A lysine sits near the middle of the site, on a helix, and a good binder has to settle around it. That long, positively charged side chain belongs to the target, a DUF7674 domain-containing protein from Bacteroidota. Greasy residues, mostly leucines and isoleucines, lie around it, with a glutamate and more lysines further along the surface.

The target's sequence: MKTELEQCLRLRFTEIYPYGLMAHESDDECTVYRLLRHFGSYCSSHLEAQQTAEIMTVVNELYHSKDLFCQNAIENEFLAVVAEHLRPADLMTHLNRIPAPLQIVYIKVLLEILKHQKTA

The binder is a nanobody, a single antibody domain that makes contact mainly through three loops, CDR1 to CDR3. Its starting sequence: EVQLVESGGGLVQPGGSLRLSCAASGYTLSDYFVGWYRQAPGKGREFVAAISDDGIKLYADSVKGRFTISRDNSKNTVYLQMNSLRAEDTAVYYCAAVSSPGSGDFYWGQGTQVTVSS

The two are predicted to dock like this:
Amino acid sequence: MKTELEQCLRLRFTEIYPYGLMAHESDDECTVYRLLRHFGSYCSSHLEAQQTAEIMTVVNELYHSKDLFCQNAIENEFLAVVAEHLRPADLMTHLNRIPAPLQIVYIKVLLEILKHQKTA
Amino acid sequence: EVQLVESGGGLVQPGGSLRLSCAASGYTLSDYFVGWYRQAPGKGREFVAAISDDGIKLYADSVKGRFTISRDNSKNTVYLQMNSLRAEDTAVYYCAAVSSPGSGDFYWGQGTQVTVSS
Repeated sequence: MKTELEQCLRLRFTEIYPYGLMAHESDDECTVYRLLRHFGSYCSSHLEAQQTAEIMTVVNELYHSKDLFCQNAIENEFLAVVAEHLRPADLMTHLNRIPAPLQIVYIKVLLEILKHQKTA
Repeated sequence: EVQLVESGGGLVQPGGSLRLSCAASGYTLSDYFVGWYRQAPGKGREFVAAISDDGIKLYADSVKGRFTISRDNSKNTVYLQMNSLRAEDTAVYYCAAVSSPGSGDFYWGQGTQVTVSS
């Protein structure tokens, strides 16, 4: 499962894939988390890019594979990074780049971030 | 079996008000994040408002100031109060619930029609 996620992202997004960060080819959970944070950072910085739309589609497919590890990793490492610097005026711009089934999950992640900011 | 049932839709004139309800059976909504989405004919489903399990709220810009989301856990129900309705608010309104843990499970209601017309 983790190996399939890594292979999918590597084969489909070769120019974005962080070969340097993955040089040791570890198959542990930290490697998957690091990979997802990298892709989340890319999407956050290139929201309007065609590759961002393609990455969102792939992440949506992986999220709905029903693997709890993948779902938690996508929420906590990918979607959280995408939401990290959301300004309120940009909400609809973000949602327009996210597939509808994944939008519900993104909204949940954003609300969790807002809960932490309220208590800080 | 978890079911979400929307109600409160109807025909209303511009400037009017409606209150939508999203009631759950088979589960307690108190542990869920609940959102309202709408879909106009020929368009994709659009986010309207959401409320966290502890009451944090989020609104789409197009409805901010006009719509209010709330929850009543004693009735296992989430509400969307819609004021100052406009023709562009015409859509089928859906509620959806997603658990706080990343379980991947989320539930949709069947939808309720809101029509804003003279």

Numbering runs sequentially along each chain as shown, not by an antibody scheme. Structures and binding outcomes here are all computed; none is measured.

The central lysine is target Lys108. In the starting model, binder Phe33 (CDR1) and Val98 (CDR3) lie against it, and the backbones of Ser99 and Ser100 hydrogen-bond to it. Binder Phe47 and Leu58 cover the greasy ground around target Leu91 and Ile107, while Asp53 and Asp54 (CDR2) form salt bridges with target Lys115. Each trial below alters the best design so far, the current lead.

### Trial 1: L58T and G104R

Leu58, in CDR2, nestles among target Leu91, Ile107 and Leu110. Gly104, in CDR3, only grazes target Tyr63 and Gln71. Relative to the current lead, is the variant with both changes predicted to be a tighter or a looser binder?

Looser, by a large margin in the prediction, so the lead stays. The model finds no reliable placement for either new residue, so new contacts can't be read. One plausible reason is that threonine, smaller and more polar, suits a greasy pocket poorly, though arginine's share is unknown.

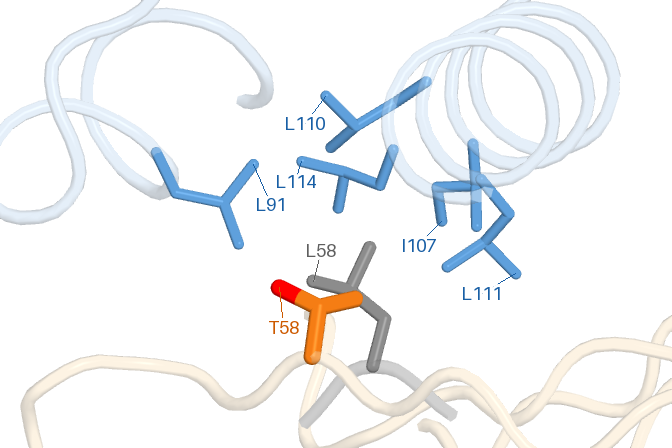
Close-up of L58T, with the old side chain gray, the new one orange, and target residues including Leu91, Ile107 and Leu110 blue. Each close-up shows one of several predicted models, with close polar atoms joined by dashes; the description keeps to bonds found in a majority of the models.

### Trial 2: S103P and F106Y

Both changes fall in CDR3. Ser103 lightly touches target Leu68 and Gln71, and Phe106 rests against target Ile104. Is predicted binding better after this pair, or not?

Better, yes: the prediction shows a plain gain, and the variant becomes the current lead. Pro103 now lies against target Leu68, Gln71 and Asn72. Tyr106 keeps Ile104 and adds a hydrogen bond to target His64, while Asp54 loses its salt bridge with Lys115. The fuller contact at 103 may help, but the pair is not separated, so neither change earns the credit.

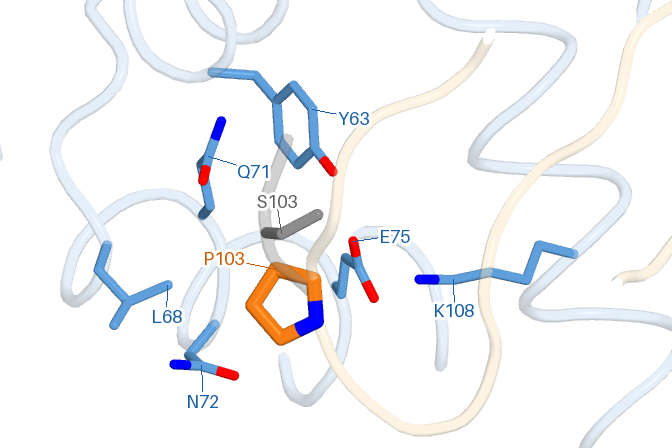
Close-up of S103P beside target residues including Leu68, Gln71 and Asn72.

### Trial 3: F33W and P103F

Phe33 lies against target Lys108, Leu111 and Glu112. Pro103 covers target Leu68, Gln71 and Asn72. Up, down or flat: where does predicted binding go when both become larger aromatics?

Down, plainly, and the lead stands. Trp33 keeps all three of its neighbors, but Phe103 shifts to target Asn72 and Glu75, leaving Leu68 and Gln71. A greasy ring beside a charged glutamate is a likely poor trade, though Trp33 may also play a part.

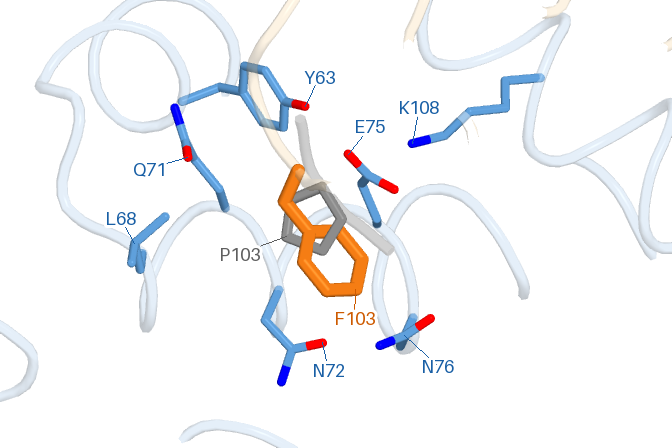
Close-up of P103F with target residues including Leu68, Gln71, Asn72 and Glu75.

### Trial 4: S99Q, G102W and Y106M

Ser99 lightly meets target Lys108, and Gly102 hydrogen-bonds to that lysine through its backbone. Tyr106 bonds to target His64 and rests on Ile104. What is the predicted verdict on changing all three?

Neutral: predicted binding is about the same, and the lead is kept. The backbones of Gln99 and Trp102 both hydrogen-bond to Lys108. Met106 gives up His64 but holds Ile104, which suggests that a nonpolar side chain can serve there without the hydrogen bond.

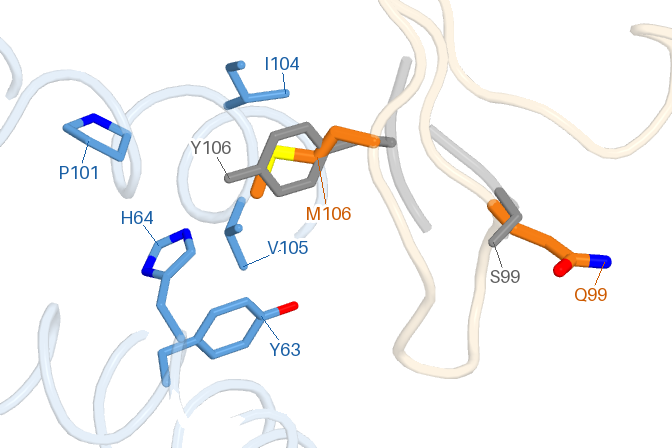
Close-up of Y106M and S99Q, with target residues including His64 and Ile104.

### Trial 5: L58D, Y59H and S100W

Leu58 fills the space by target Leu91, Ile107 and Leu110, its neighbor Tyr59 skims Leu91, and Ser100 hydrogen-bonds to target Glu112. With all three changed, is the modelled binder tighter or looser than the current lead?

Looser, and by a lot, according to the prediction; the lead is unchanged. None of the new residues has a trustworthy position, so their contacts stay unknown. A likely contributor is Asp58, whose negative charge would be costly to bury among leucines and isoleucine.

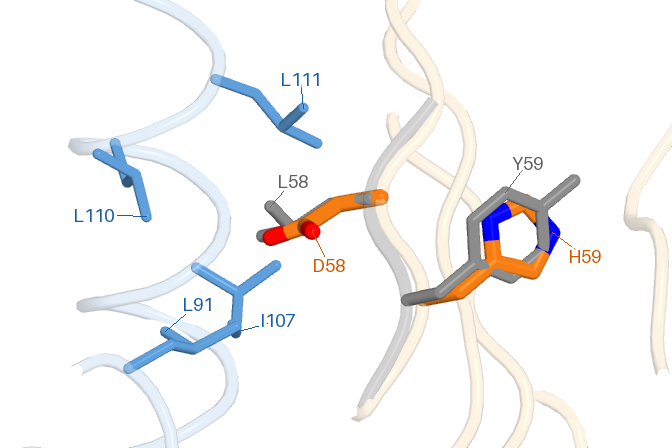
Close-up of L58D and Y59H, the variant laid onto the earlier design's pose, near target Leu91, Ile107, Leu110 and Leu111.

### Trial 6: Y59H and V98Y

Tyr59 brushes target Leu91. Val98 sits against target Ile104 and Lys108. Is binding predicted to be better after these two changes, or not?

Not better; it is predicted to be about the same, so the lead remains. His59 still only brushes Leu91, and Tyr98 keeps both of valine's neighbors. Phe47 and Leu58 let go of Leu91, while Leu58 reaches target Leu111. Tyrosine's mostly nonpolar ring probably stands in for valine here.

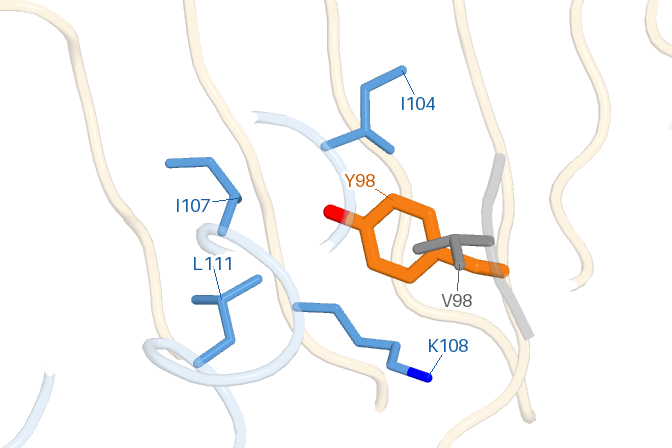
Close-up of V98Y with target Ile104, Ile107, Lys108 and Leu111.

### Trial 7: V98Y and P103W

Val98 again starts against target Ile104 and Lys108, and Pro103 against target Leu68, Gln71 and Asn72. Up, down or flat: what is the predicted effect of this pair?

Flat, with the lead kept. In this model Tyr98 also touches target Val105 and hydrogen-bonds to Tyr63 and Glu75. Trp103, despite its size, makes only light contact around its old neighbors. Tyr98's additions may offset that thinner contact, but the trial cannot separate them.

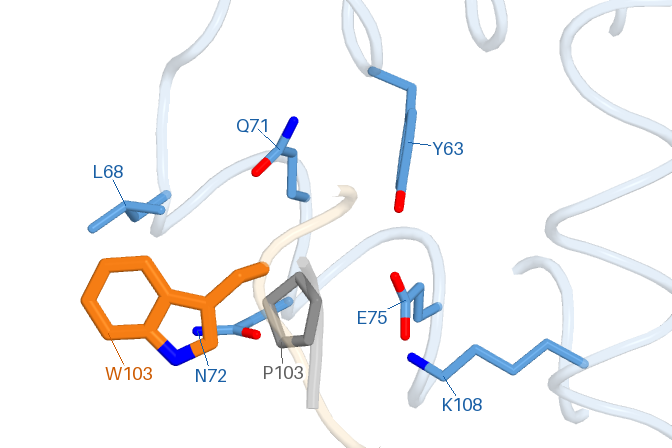
Close-up of P103W among target residues including Leu68, Gln71, Asn72 and Glu75.

### Trial 8: D54W and S99E

Asp54 rests against target Lys115, and Ser99 lightly meets target Lys108. What is the predicted verdict on this pair?

Unfavorable, with much weaker binding predicted; the lead holds. Neither new side chain is placed with any confidence. Removing a negative charge beside Lys115 may hurt. Glu99, by contrast, puts an opposite charge near Lys108, so simple charge matching does not explain the whole result.

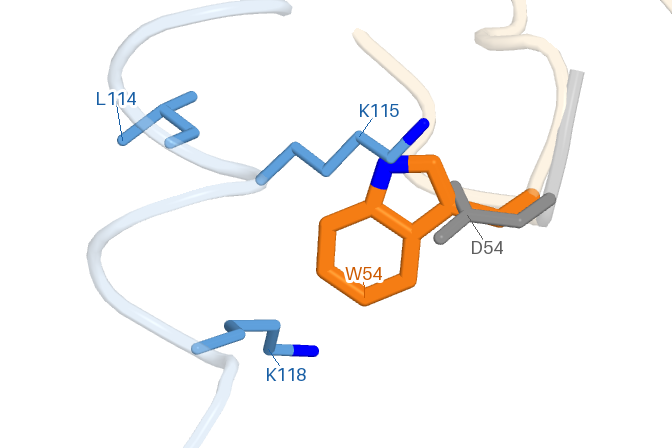
Close-up of D54W near target Leu114, Lys115 and Lys118.

### Trial 9: T28S, D54S and Y106D

Thr28 (CDR1) has no lasting contact with the target. Asp54 lies by target Lys115, and Tyr106 bonds to target His64 while covering Ile104. Does the triple change give a tighter or a looser predicted binder?

Much looser, the prediction says, and the lead stays put. Ser28 still has no steady partner, Ser54 only skims Lys115, and Asp106 makes only faint contact around His64 and Ile104. A small charged side chain is probably a poor replacement for a ring against isoleucine, though Ser54 may share the blame.

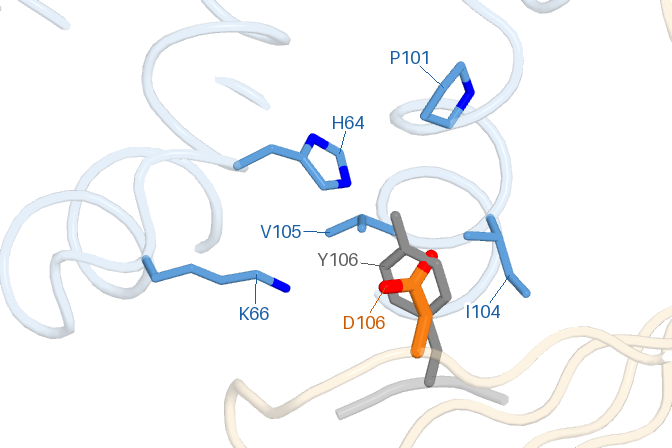
Close-up of Y106D with target residues including His64, Lys66 and Ile104.

### Trial 10: I51Y and I56W

Both positions are in CDR2. Ile51 grazes target Leu111, while Ile56 lies along target Leu114, Lys115 and Lys118. Is predicted binding better with the two larger aromatics, or not?

Not. It is predicted to be far worse, and the lead is retained. Tyr51 has no steady contact, and Trp56 keeps the two lysines but loses Leu114. Phe33 and Leu58 also change some of their neighbors. The added bulk may disturb how CDR2 sits, but the two changes can't be told apart.

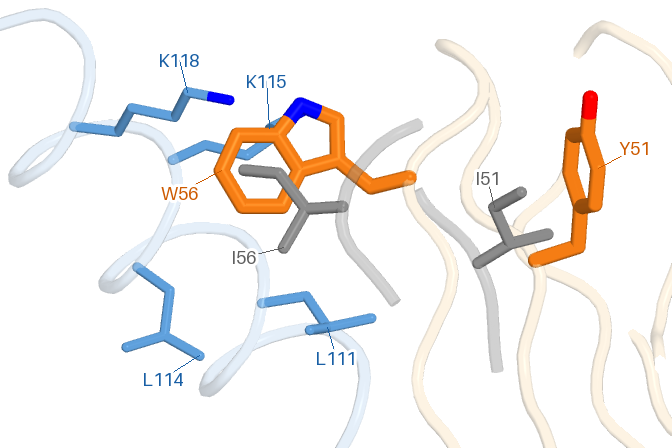
Close-up of I56W and I51Y with target Leu111, Leu114, Lys115 and Lys118.

### Trial 11: F33H, D53N and P103S

Phe33 covers target Lys108, Leu111 and Glu112, Asp53 forms a salt bridge with target Lys115, and Pro103 rests on target Leu68, Gln71 and Asn72. Up, down or flat: where does the prediction put this triple change?

Flat, so the lead is unchanged. His33 keeps Lys108 and Leu111 and hydrogen-bonds to Glu112. Asn53 swaps the salt bridge for a hydrogen bond to Lys115, and Ser103 touches its surroundings only lightly. The new polar contacts may make up for what is lost.

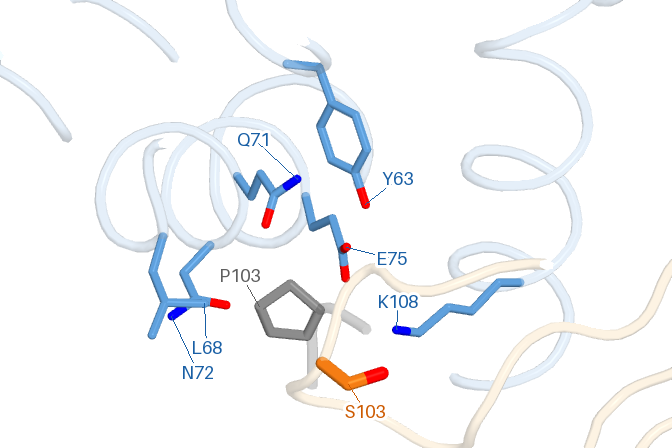
Close-up of P103S with target residues including Leu68, Gln71, Asn72 and Lys108.

### Trial 12: L58F, S99K and S100T

Leu58 sits among target Leu91, Ile107 and Leu110. Ser99 lightly meets target Lys108, and Ser100 hydrogen-bonds to target Glu112. What is the predicted verdict?

Unfavorable, with binding predicted to be far weaker, and the lead stays. Phe58 keeps Leu91 and Ile107 but trades Leu110 for Leu111. Lys99's backbone bonds to Lys108, and Thr100 rests on that lysine instead of bonding to Glu112. Setting a second positive charge near Lys108 is a plausible cost.

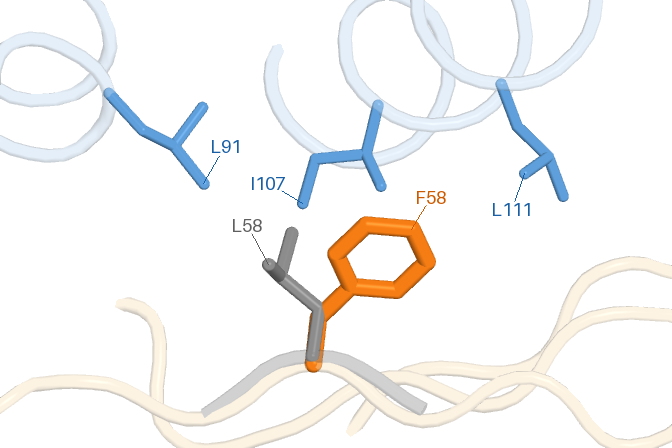
Close-up of L58F, the old binder laid onto the new pose, with target Leu91, Ile107 and Leu111.

### Trial 13: I56L, S99D and P103A

Ile56 lies along target Leu114, Lys115 and Lys118, Ser99 lightly meets target Lys108, and Pro103 covers target Leu68, Gln71 and Asn72. Is this variant predicted to bind more tightly or more loosely than the current lead?

More loosely, by a plain margin in the prediction; the lead is kept. Leu56 gains Leu111 but loses Lys118, Asp99's backbone bonds to Lys108, and Ala103 reaches only Leu68. Alanine's small size probably costs contact, though it may not account for the whole drop.

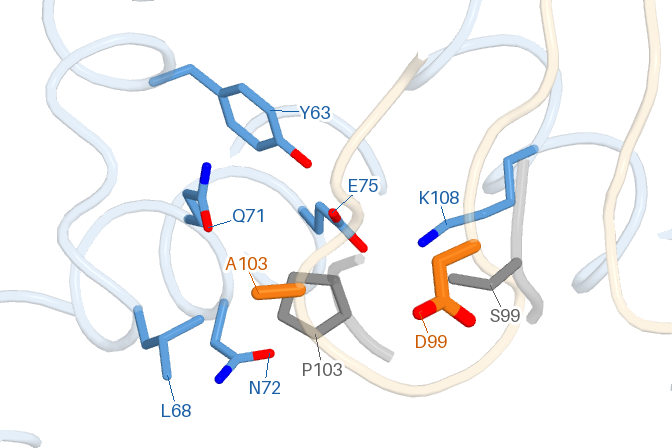
Close-up of P103A and S99D with target residues including Leu68, Gln71, Asn72 and Lys108.

### Trial 14: D53N, S100K and P103Y

Asp53 holds target Lys115 in a salt bridge, Ser100 hydrogen-bonds to target Glu112, and Pro103 rests on target Leu68, Gln71 and Asn72. Is binding predicted to improve after these changes, or not?

It isn't; the prediction is plainly worse, and the lead stands. Asn53 only skims Lys115, although Asp54 picks up a salt bridge there. Lys100 has no steady contact, and Tyr103 spreads thinly over several residues. Losing the polar link to Glu112 may matter, but the three changes remain entangled.

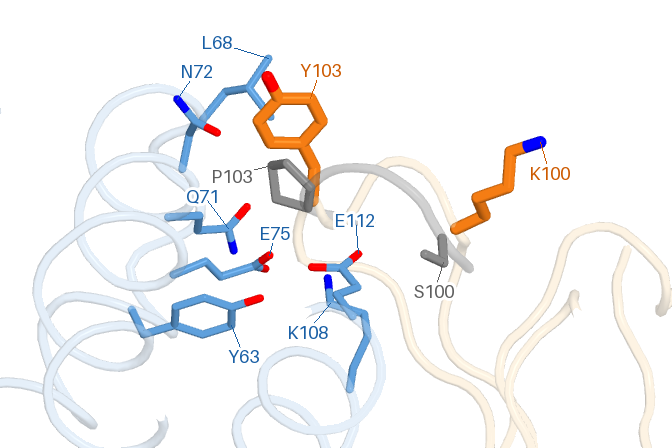
Close-up of P103Y and S100K with target residues including Leu68, Asn72, Lys108 and Glu112.

### Trial 15: D54V and L58I

Asp54 lies against target Lys115, and Leu58 against target Leu91, Ile107 and Leu110. Up, down or flat: what does the prediction say?

Down, plainly, and the lead remains. Val54 still touches Lys115, but without a negative charge. Ile58 holds Ile107 and gains Leu111, while losing Leu91 and Leu110. Leucine's shape may suit this pocket better than isoleucine's, though the missing charge at 54 could also contribute.

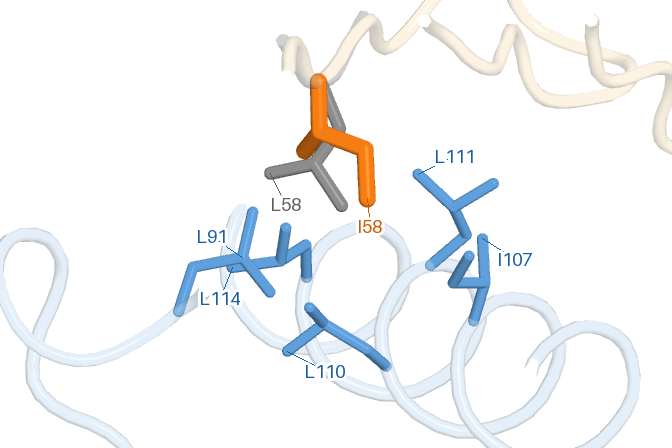
Close-up of L58I with target residues including Leu91, Ile107, Leu110 and Leu111.

### Trial 16: F33I, D53G and Y59F

Phe33 covers target Lys108, Leu111 and Glu112, Asp53 forms its salt bridge with target Lys115, and Tyr59 brushes target Leu91. What is the predicted verdict on this trio?

Unfavorable, with plainly weaker binding predicted; the lead is unchanged. Ile33 loses Glu112, Gly53 has no steady contact, and Phe59 still only brushes Leu91. Asp54 does regain a salt bridge with Lys115. The loss of the aromatic ring at 33 is one possible reason, not an isolated one.

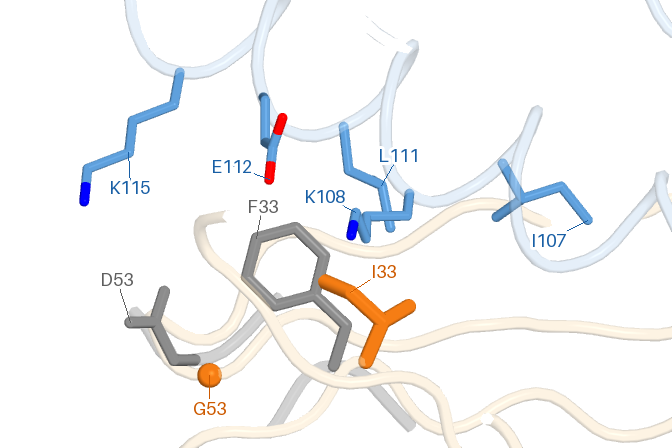
Close-up of F33I and D53G with target residues including Lys108, Leu111, Glu112 and Lys115.

### Trial 17: D54E, S100D and Y106N

Asp54 rests on target Lys115, Ser100 hydrogen-bonds to target Glu112, and Tyr106 bonds to target His64 and covers Ile104. Does this combination give a tighter or a looser predicted binder?

Looser, with a large predicted drop, and the lead is kept. Glu54 does form a salt bridge with Lys115, but Asp100 sits close to Glu112, and Asn106 only grazes target Val105. Repulsion between the two negative charges is a likely part of the cost.

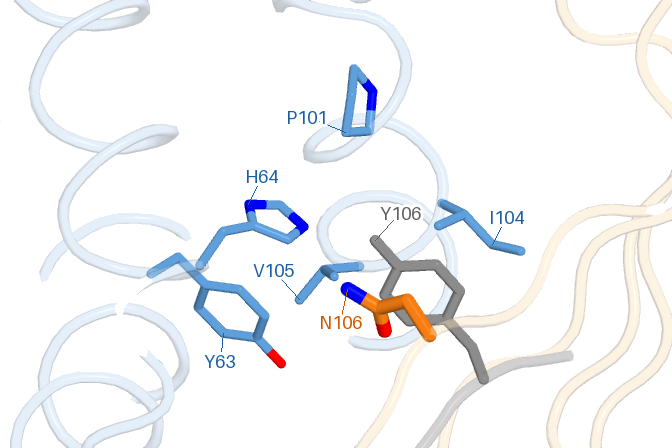
Close-up of Y106N with target residues including His64, Ile104 and Val105.

### Trial 18: F33Y, G102K and Y106F

Phe33 lies against target Lys108, Leu111 and Glu112. Gly102's backbone bonds to Lys108, and Tyr106 bonds to target His64 while resting on Ile104. Is predicted binding better after these changes, or not?

Not better; it is predicted to be about the same, and the lead stays. Tyr33 keeps every neighbor and adds a hydrogen bond to Glu112. Lys102 only grazes Lys108, and Phe106 keeps Ile104 without the bond to His64. The gain at 33 may balance the losses.

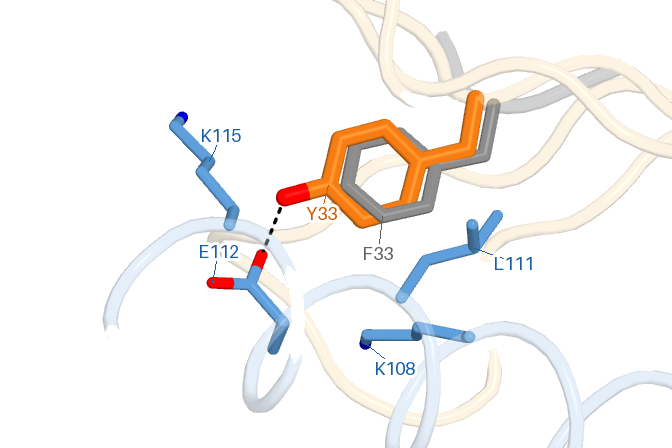
Close-up of F33Y with target Lys108, Leu111, Glu112 and Lys115.

### Trial 19: I56V, V98I and P101H

Ile56 lies along target Leu114, Lys115 and Lys118, Val98 sits against target Ile104 and Lys108, and the binder's Pro101 grazes target Glu112. Up, down or flat: where does predicted binding go?

Up, by a plain margin, and this variant becomes the current lead. Val56 keeps all its neighbors, Ile98 adds target Val105 to valine's contacts, and His101 has no steady contact. Isoleucine's extra nonpolar surface may help at 98, but no trial tests it alone.

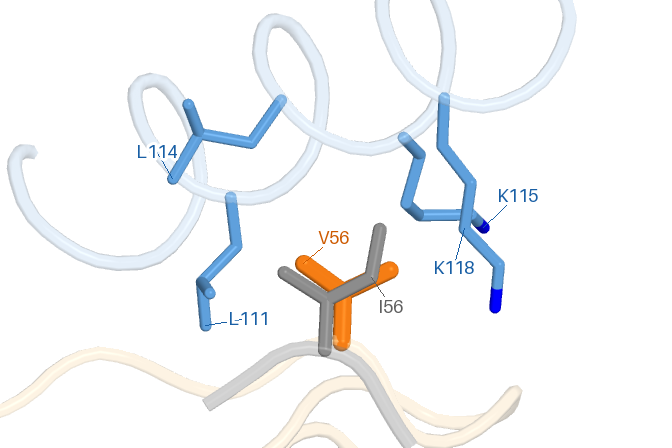
Close-up of I56V with target Leu111, Leu114, Lys115 and Lys118.

### What this target wants from a binder

The best design is the one from trial 19, carrying S103P, F106Y, I56V, V98I and P101H. It is predicted to bind better than the start, and its modelled interface is held with moderate confidence. Its sequence: EVQLVESGGGLVQPGGSLRLSCAASGYTLSDYFVGWYRQAPGKGREFVAAISDDGVKLYADSVKGRFTISRDNSKNTVYLQMNSLRAEDTAVYYCAAISSHGPGDYYWGQGTQVTVSS

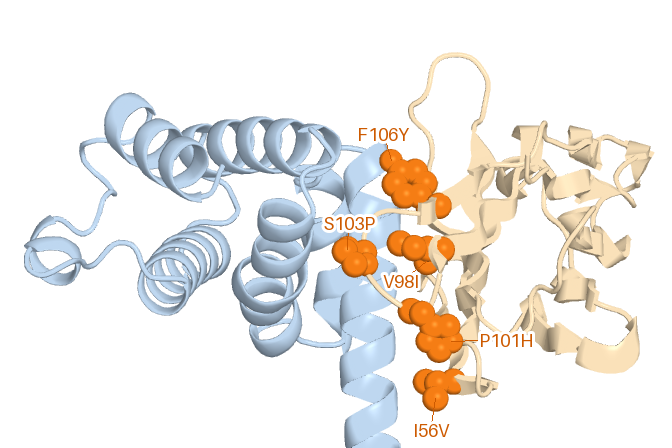
The whole final complex, target pale blue and binder pale orange, with side chains that differ from the start shown as orange spheres.

The predictions favor a greasy core with well-placed charge around it. Leucine at 58, against target Leu91, Ile107 and Leu110, is the safest choice: threonine, aspartate, phenylalanine and isoleucine all appear in weaker variants, though always alongside other changes. At 98, a nonpolar or aromatic side chain suits target Ile104 and Lys108; tyrosine holds level, and isoleucine is part of the final gain. At 56, valine belongs to that gain, while leucine and tryptophan appear in losing combinations.

Position 33 favors an aromatic ring near Lys108, Leu111 and Glu112. Tyrosine and histidine hold level in their combinations, while tryptophan and isoleucine sit in weaker ones. Position 106 wants a nonpolar or aromatic side chain against Ile104. The bond to His64 looks optional, but aspartate and asparagine coincide with large losses.

Near target Lys115, keeping aspartate at 53 and 54 is the cautious choice. Every replacement at 54 accompanies a loss, even glutamate, while asparagine at 53 gives mixed results. At 100, serine is safest: avoid aspartate near Glu112, and note that lysine, threonine and tryptophan fare no better. At 99, glutamine is tolerated, while lysine, glutamate and aspartate all occur in weaker variants.

Proline at 103 is a reasonable choice beside Leu68, Gln71 and Asn72, but not a proven need, since serine and tryptophan each hold level in combination. Most trials change several residues at once, so these are leanings to test one change at a time.